# Nanobody mutations against a bacterial polymerase nucleotidyl transferase domain-containing protein

Target sequence: MSVSQIKTKIKKQELFLKSEFRVKKIGVFGSYSRNEQKKRSDIDILVEFSEEPGLFKFLALEEFLSQILNAKVDLVMKSALKPHIGKMILKEVNYI

Starting nanobody: EVQLVESGGGLVQAGGSLRLSCVASGISLEGKWIAWYRQPPGNERDWVATIGRMTLLYADSVKGRFTVSRDNAKNTLYLQMNSLEPEDTATYYCWDFQLEIWGQGTLVTVSS

Predicted starting complex, target first:
Amino acid sequence: MSVSQIKTKIKKQELFLKSEFRVKKIGVFGSYSRNEQKKRSDIDILVEFSEEPGLFKFLALEEFLSQILNAKVDLVMKSALKPHIGKMILKEVNYI
Amino acid sequence: EVQLVESGGGLVQAGGSLRLSCVASGISLEGKWIAWYRQPPGNERDWVATIGRMTLLYADSVKGRFTVSRDNAKNTLYLQMNSLEPEDTATYYCWDFQLEIWGQGTLVTVSS
Repeated sequence: MSVSQIKTKIKKQELFLKSEFRVKKIGVFGSYSRNEQKKRSDIDILVEFSEEPGLFKFLALEEFLSQILNAKVDLVMKSALKPHIGKMILKEVNYI
Repeated sequence: EVQLVESGGGLVQAGGSLRLSCVASGISLEGKWIAWYRQPPGNERDWVATIGRMTLLYADSVKGRFTVSRDNAKNTLYLQMNSLEPEDTATYYCWDFQLEIWGQGTLVTVSS
């Protein structure tokens, strides 16, 4: 699955993500954004919320994205990024 | 062939109850993220409720009145609608998030 295909699948859910998960911005980073992914690579997703969810809703979002992408998703909040790693991720993230 | 078929719509008085069914064929609904949407006359489709693997989500306008459930043995999703209001008048659809398919819809009309 390409970055373009990932973005298209997530974009189709934009209104649902915004209204029910309070997603403000969402993007792909890691191996997929660098074209270094393998067939079984986890999909690294960066998310910003307009209202940060509790743990249950965060895990539900991760499971939802894993199902629609048919792959394991590692969901990361922008607000939880450490400064050094965050700068690198923000440079490579491919926002949807 | 994968199909979702809604049923159970009809005319009901305000304050009444109705249960909608969405029967799947060609796929198992177990563990899937499936939603109910509705389209009021002359308007766009609005999200109503979703069932995921261990998750139930409801639009604010239906919380406390509507309940979504799944019967895996019958491969059927249900929407129990209580305390119906005229504003609930719409064609109700079920939708599979992964396959991106709609059912044909079932009309619910709530009279005052």

The site was largely helical, with a hydrophobic patch (target F16, F21, A60 and F64) alongside polar K12, E20, E63 and Q67. All structures were computed, and every verdict on binding is a prediction drawn from a modelled interface, not a measurement.

Numbering is sequential along each chain, not an antibody scheme. All mutations were in the nanobody, and each design was built on and compared with the reference, the best design up to then.

## Design 1: R53→K

R53→K in CDR2 made binding less likely, by the model. Arginine had formed a salt bridge with target E63, and the lysine variant could not be placed reliably. Charge was conserved, so arginine's reach or branched hydrogen-bonding tip probably mattered.

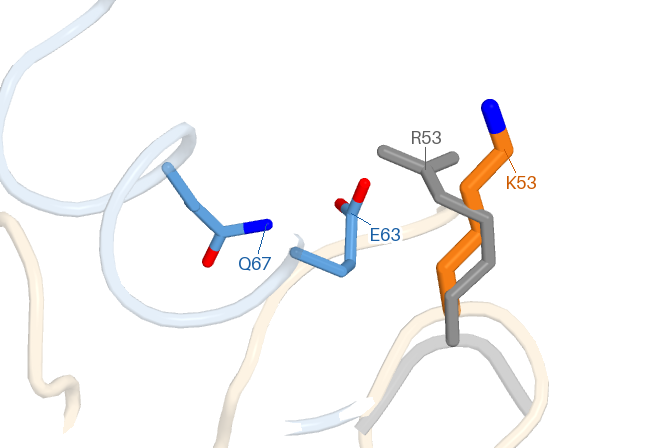
R53→K near target E63 and Q67, with the old side chain gray, the new one orange and target residues blue. In every panel, a dashed line is a polar contact in that particular model; the text follows the consensus of the predictions, so the two can differ.

## Design 2: R53→K/M54→Y

With R53→K/M54→Y, the nanobody was less likely to bind in the model. CDR2's M54 had only grazed target F56. Adding an aromatic ring there did not rescue the lysine variant, whose position remained uncertain.

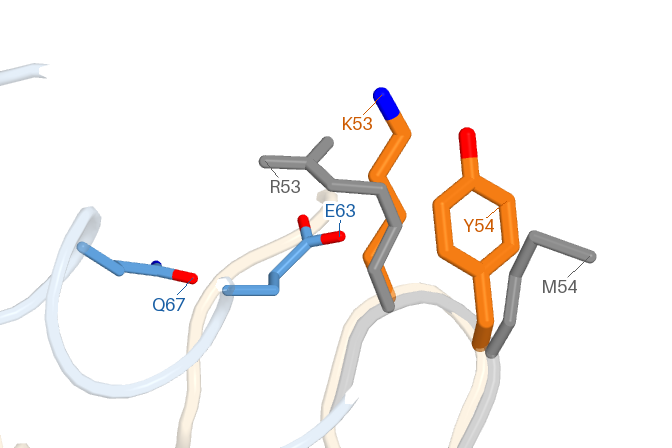
R53→K/M54→Y with target E63 and Q67.

## Design 3: M54→N

M54→N was predicted to be more likely to bind and became the reference. Methionine's faint touch on target F56 gave way to an asparagine with no consistent partner, so the contacts did not explain the gain.

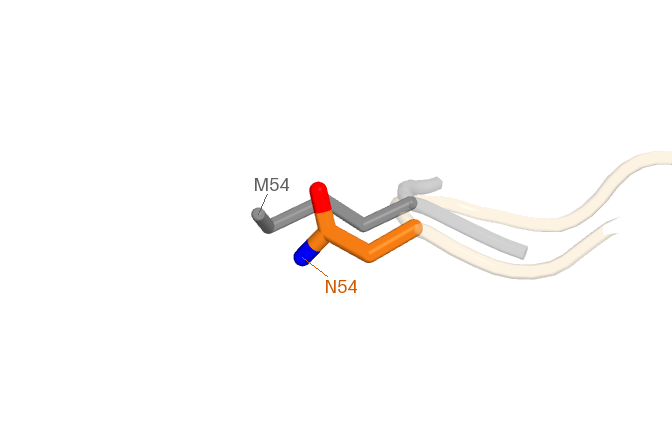
M54→N, with no target residue near enough to draw.

## Design 4: L57→R

L57→R in CDR2 left the modelled likelihood of binding about unchanged, and the reference stood. Leucine had rested against target F16 and F21; arginine formed a salt bridge with target E20 but approached the like-charged target K57. Nanobody W33 gained target F16, while nanobody W47 and T55 lost target E20 and A60, respectively. Gains and losses apparently cancelled.

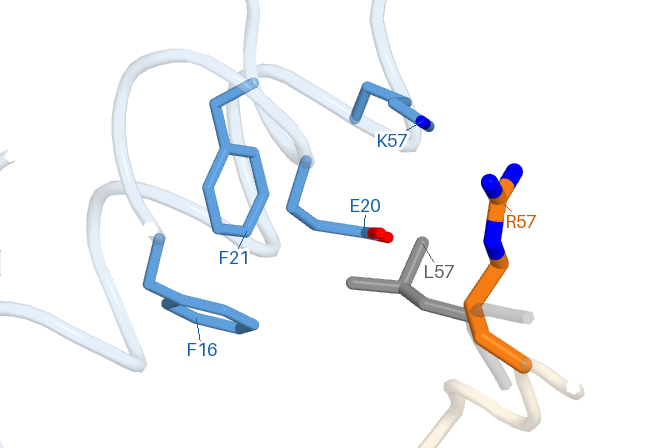
L57→R with target F16, E20, F21 and K57.

## Design 5: W33→I/E100→W

The model rated W33→I/E100→W far less likely to bind. CDR1's W33 had covered target F21, A60, E63, F64 and Q67, hydrogen-bonding to E63 and, through a backbone interaction, Q67. CDR3's E100 had paired with target K12. No dependable arrangement emerged, and either mutation could have contributed.

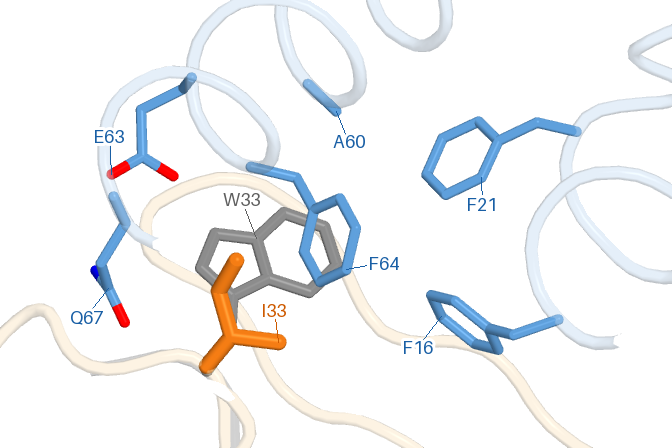
W33→I overlaid on the earlier design's pose, with target F16, F21, A60, E63, F64 and Q67.

## Design 6: W33→L

On its own, W33→L was less likely to bind, by the model, which found no convincing fit. Leucine is hydrophobic but lacks tryptophan's broad ring and side-chain hydrogen-bond donor, both probably useful between target F64 and E63.

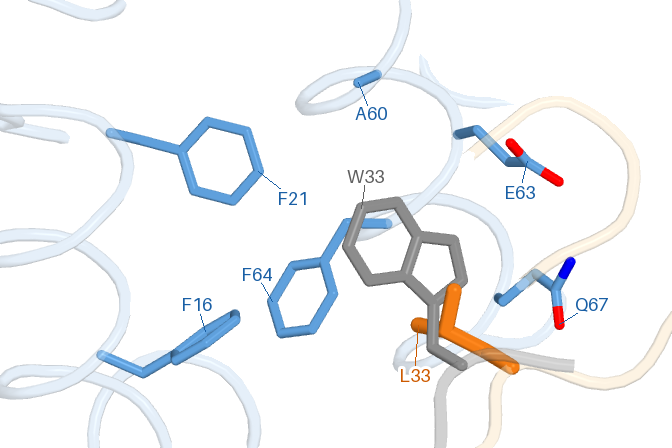
W33→L with target F16, F21, A60, E63, F64 and Q67.

## Design 7: K32→E/F97→Y/E100→R

Predicted binding became far less likely with K32→E/F97→Y/E100→R. CDR1's K32 had brushed target Q67, and CDR3's F97 had nestled against target F16 and F64. The variant's placement was unresolved. A hydroxyl in that hydrophobic patch, or arginine facing target K12, might have been costly, but neither was isolated.

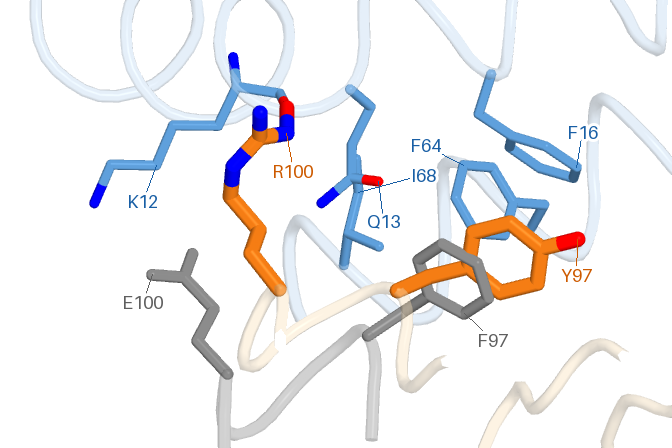
F97→Y and E100→R with target K12, Q13, F16, F64 and I68.

## Design 8: T50→H

T50→H in CDR2 left the nanobody far less likely to bind in the model. Threonine had sat against target F16, whereas histidine yielded no trustworthy complex. Its larger ring may have crowded the patch.

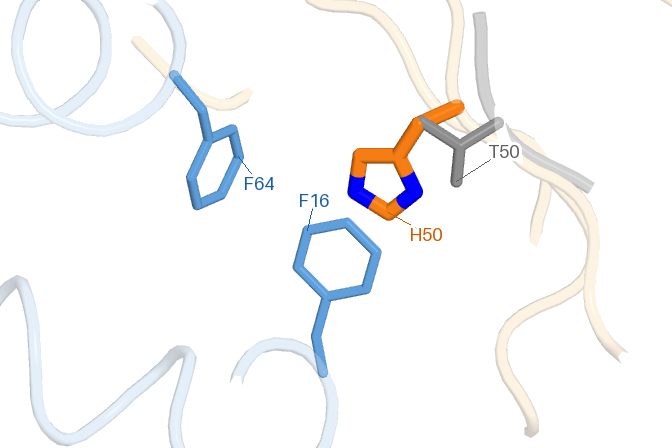
T50→H with target F16 and F64.

## Design 9: T55→I/L57→R/E100→Q

T55→I/L57→R/E100→Q was far more likely to bind, by the model, and became the reference. In CDR2, I55 met target F56, a plausible hydrophobic match, where threonine had touched target A60. R57 again traded the phenylalanines for a salt bridge with target E20, near target K57. Q100 lay against target K12 without the former charge pairing.

Nanobody W33, R53 and N54 gained packing against target F16, E63 and F56, respectively, while framework W47 lost target E20. L57→R alone had been neutral, suggesting that the gain required at least one of the other mutations.

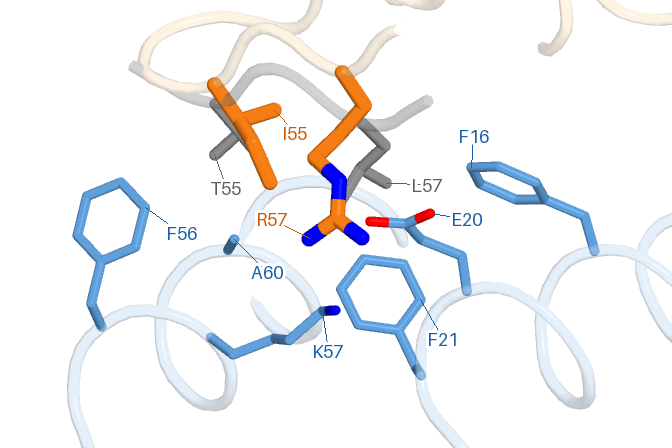
L57→R and T55→I with target F16, E20, F21, F56, K57 and A60.

## Design 10: K32→R/N54→K

For K32→R/N54→K, modelled binding was far less likely. K32 had skimmed target Q67, and N54 had leaned on target F56. The variant found no clear seat; the longer, charged residue at 54 may have fitted poorly, though the mutations were not separated.

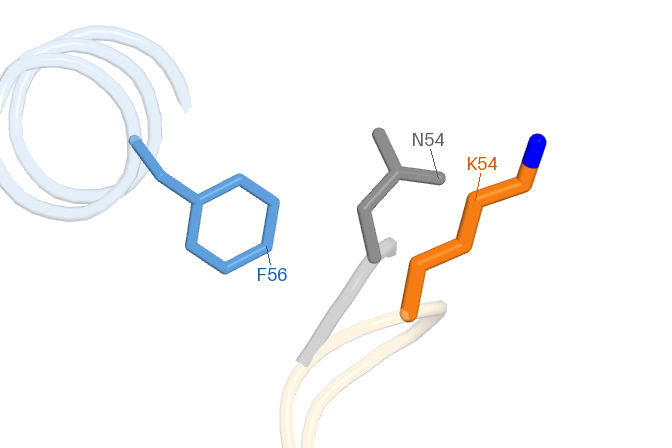
N54→K with target F56.

## Design 11: F97→L

F97→L made the nanobody far less likely to bind, by the model, and left its placement uncertain. Phenylalanine had contacted target F16 and F64, with a backbone hydrogen bond to target Q13. Leucine kept the hydrophobicity, suggesting that the ring's size and flat shape mattered.

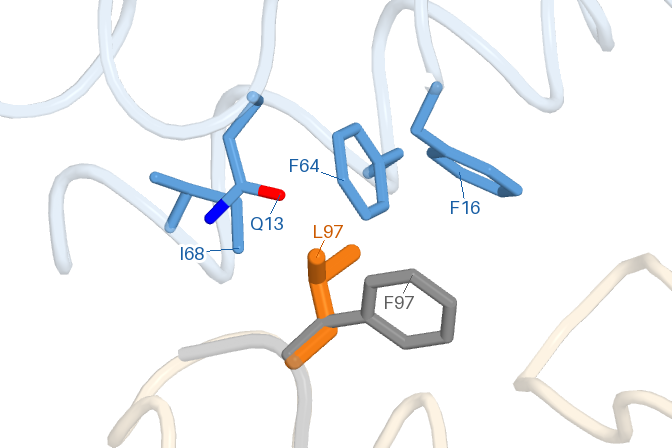
F97→L overlaid on the earlier design's pose, with target Q13, F16, F64 and I68.

## Design 12: I34→M/L56→I

The model judged I34→M/L56→I more likely to bind, making it the reference. Neither position, in CDR1 and CDR2 respectively, touched the target consistently before or after. Nanobody K32 gained packing against target Q67, and nanobody T50 against target F16, so the pair may have acted indirectly by adjusting the loops.

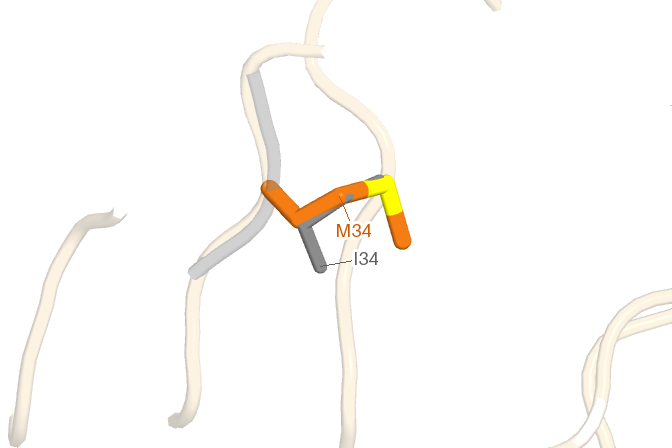
I34→M, with no target residue within drawing range.

## Design 13: Q98→K

After Q98→K in CDR3, binding was predicted to be far less likely. Glutamine had hydrogen-bonded to the backbone of target Q67 and lain along Q67 and I68. Lysine gave no reliable complex, perhaps because its longer, charged side chain could not reproduce that fit.

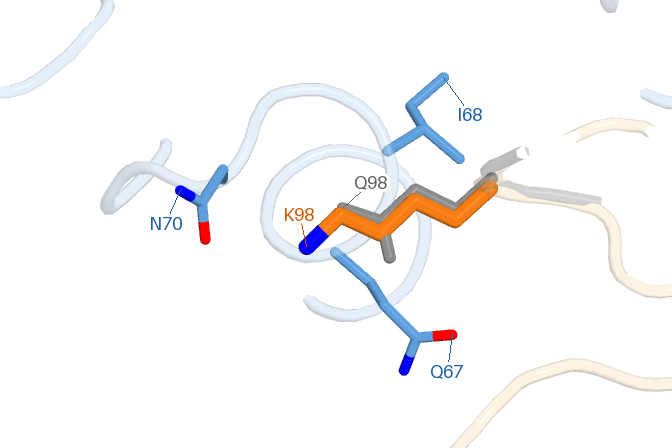
Q98→K with target Q67, I68 and N70.

## Design 14: T50→G/F97→M

T50→G/F97→M was far less likely to bind in the model. Both original residues had pressed against target F16, and the variant could not be positioned with confidence. Removing one side chain and the other's ring plausibly left the patch underfilled.

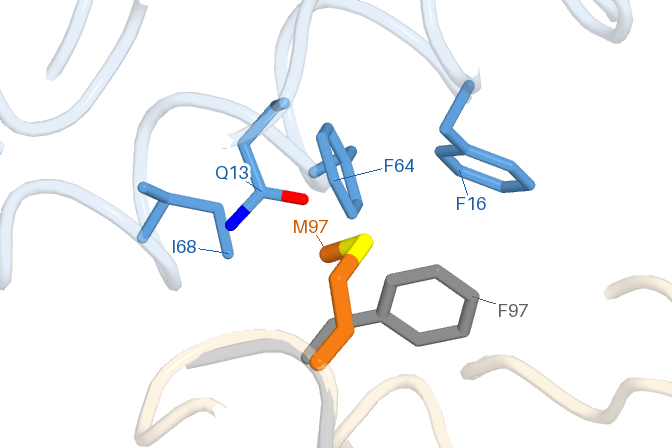
F97→M overlaid on the earlier design's pose, with target Q13, F16, F64 and I68.

## Design 15: W33→H/T50→I/F97→V

By the model, W33→H/T50→I/F97→V made binding far less likely, with no settled orientation. All three positions had touched target F16. Shrinking both aromatics probably sacrificed coverage, though individual effects were unknown.

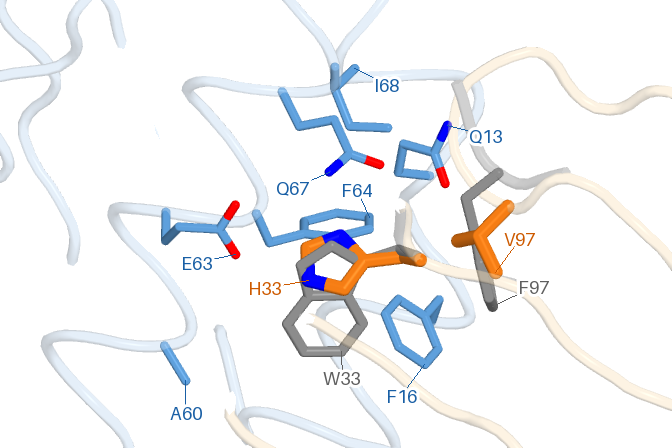
W33→H and F97→V overlaid on the earlier design's pose, with target Q13, F16, A60, E63, F64, Q67 and I68.

## Design 16: K32→Q/R57→N

The nanobody was predicted less likely to bind with K32→Q/R57→N. Q32 only grazed target Q67, where lysine had packed, and N57 replaced the salt bridge to target E20 with a hydrogen bond. Nanobody I55 gained target K57, but nanobody R53 lost its packing against target E63. Looser contacts may have accounted for the decline.

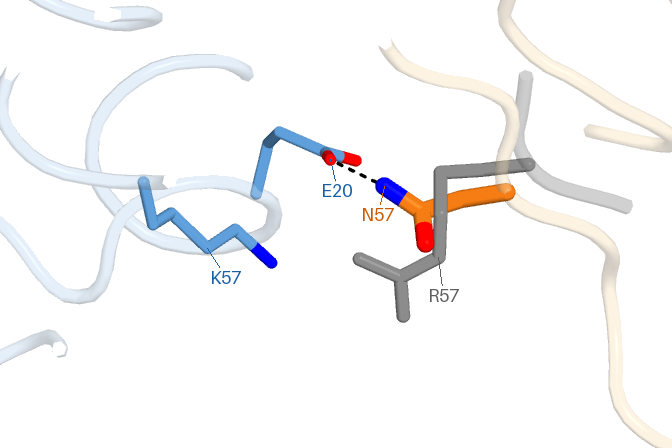
R57→N with target E20 and K57.

## Design 17: N54→D/R57→N

N54→D/R57→N was about as likely to bind as the reference, by the model, and was not kept. D54 retained contact with target F56, N57 hydrogen-bonded to target E20, and nanobody K32 lost its packing against target Q67. The E20 salt bridge thus seemed dispensable here, possibly because removing arginine also relieved repulsion from target K57.

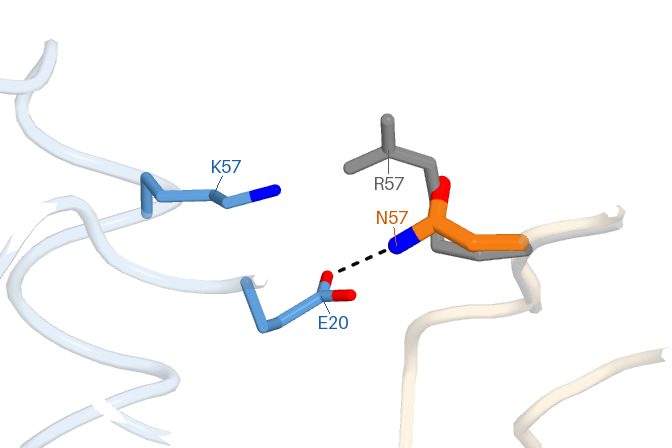
R57→N beside target E20 and K57.

## Design 18: K32→Y/R57→E

With K32→Y/R57→E, the model found binding far less likely and offered no firm placement. Glutamate may have repelled target E20, arginine's former partner, but bulky tyrosine beside target Q67 could also have contributed.

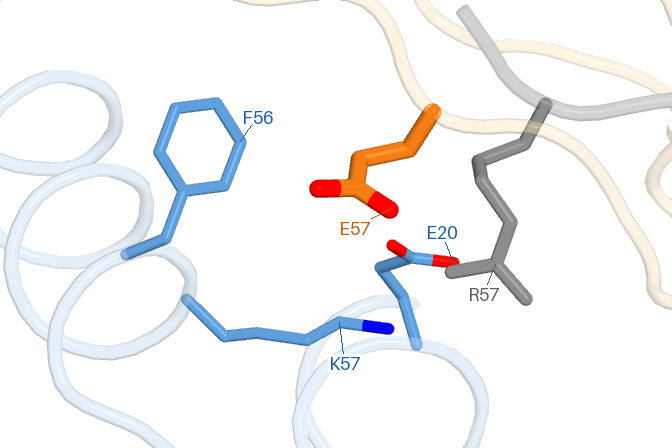
R57→E with target E20, F56 and K57.

## The best design and what the target favored

Design 12 was best overall, carrying I34→M/M54→N/T55→I/L56→I/L57→R/E100→Q. It was far more likely to bind than the starting nanobody, by the model, and its interface was confidently predicted.

Final sequence: EVQLVESGGGLVQAGGSLRLSCVASGISLEGKWMAWYRQPPGNERDWVATIGRNIIRYADSVKGRFTVSRDNAKNTLYLQMNSLEPEDTATYYCWDFQLQIWGQGTLVTVSS

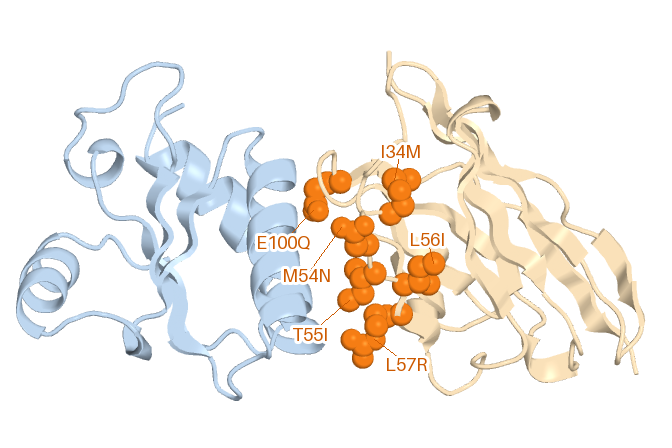
The final complex, with the target pale blue, the nanobody pale orange and mutated side chains as orange spheres.

The predictions favored a core of large aromatics, nanobody W33 and F97, with compact T50 beside them, covering target F16, F21, A60 and F64. Around it, they favored nanobody R53 paired with target E63, and Q98 hydrogen-bonded to the backbone of target Q67.

At the rim, the preferred combination put nanobody N54 and hydrophobic I55 against target F56, and neutral Q100 against target K12. Nanobody position 57 accommodated arginine or, alongside D54, asparagine as a partner for target E20.

The predictions argued against smaller residues at nanobody positions 33 and 97, histidine at 50, and lysine at 53 or 98. Charges matching nearby target residues, as with nanobody E57 or R100, were also suspect, though tested only in combination.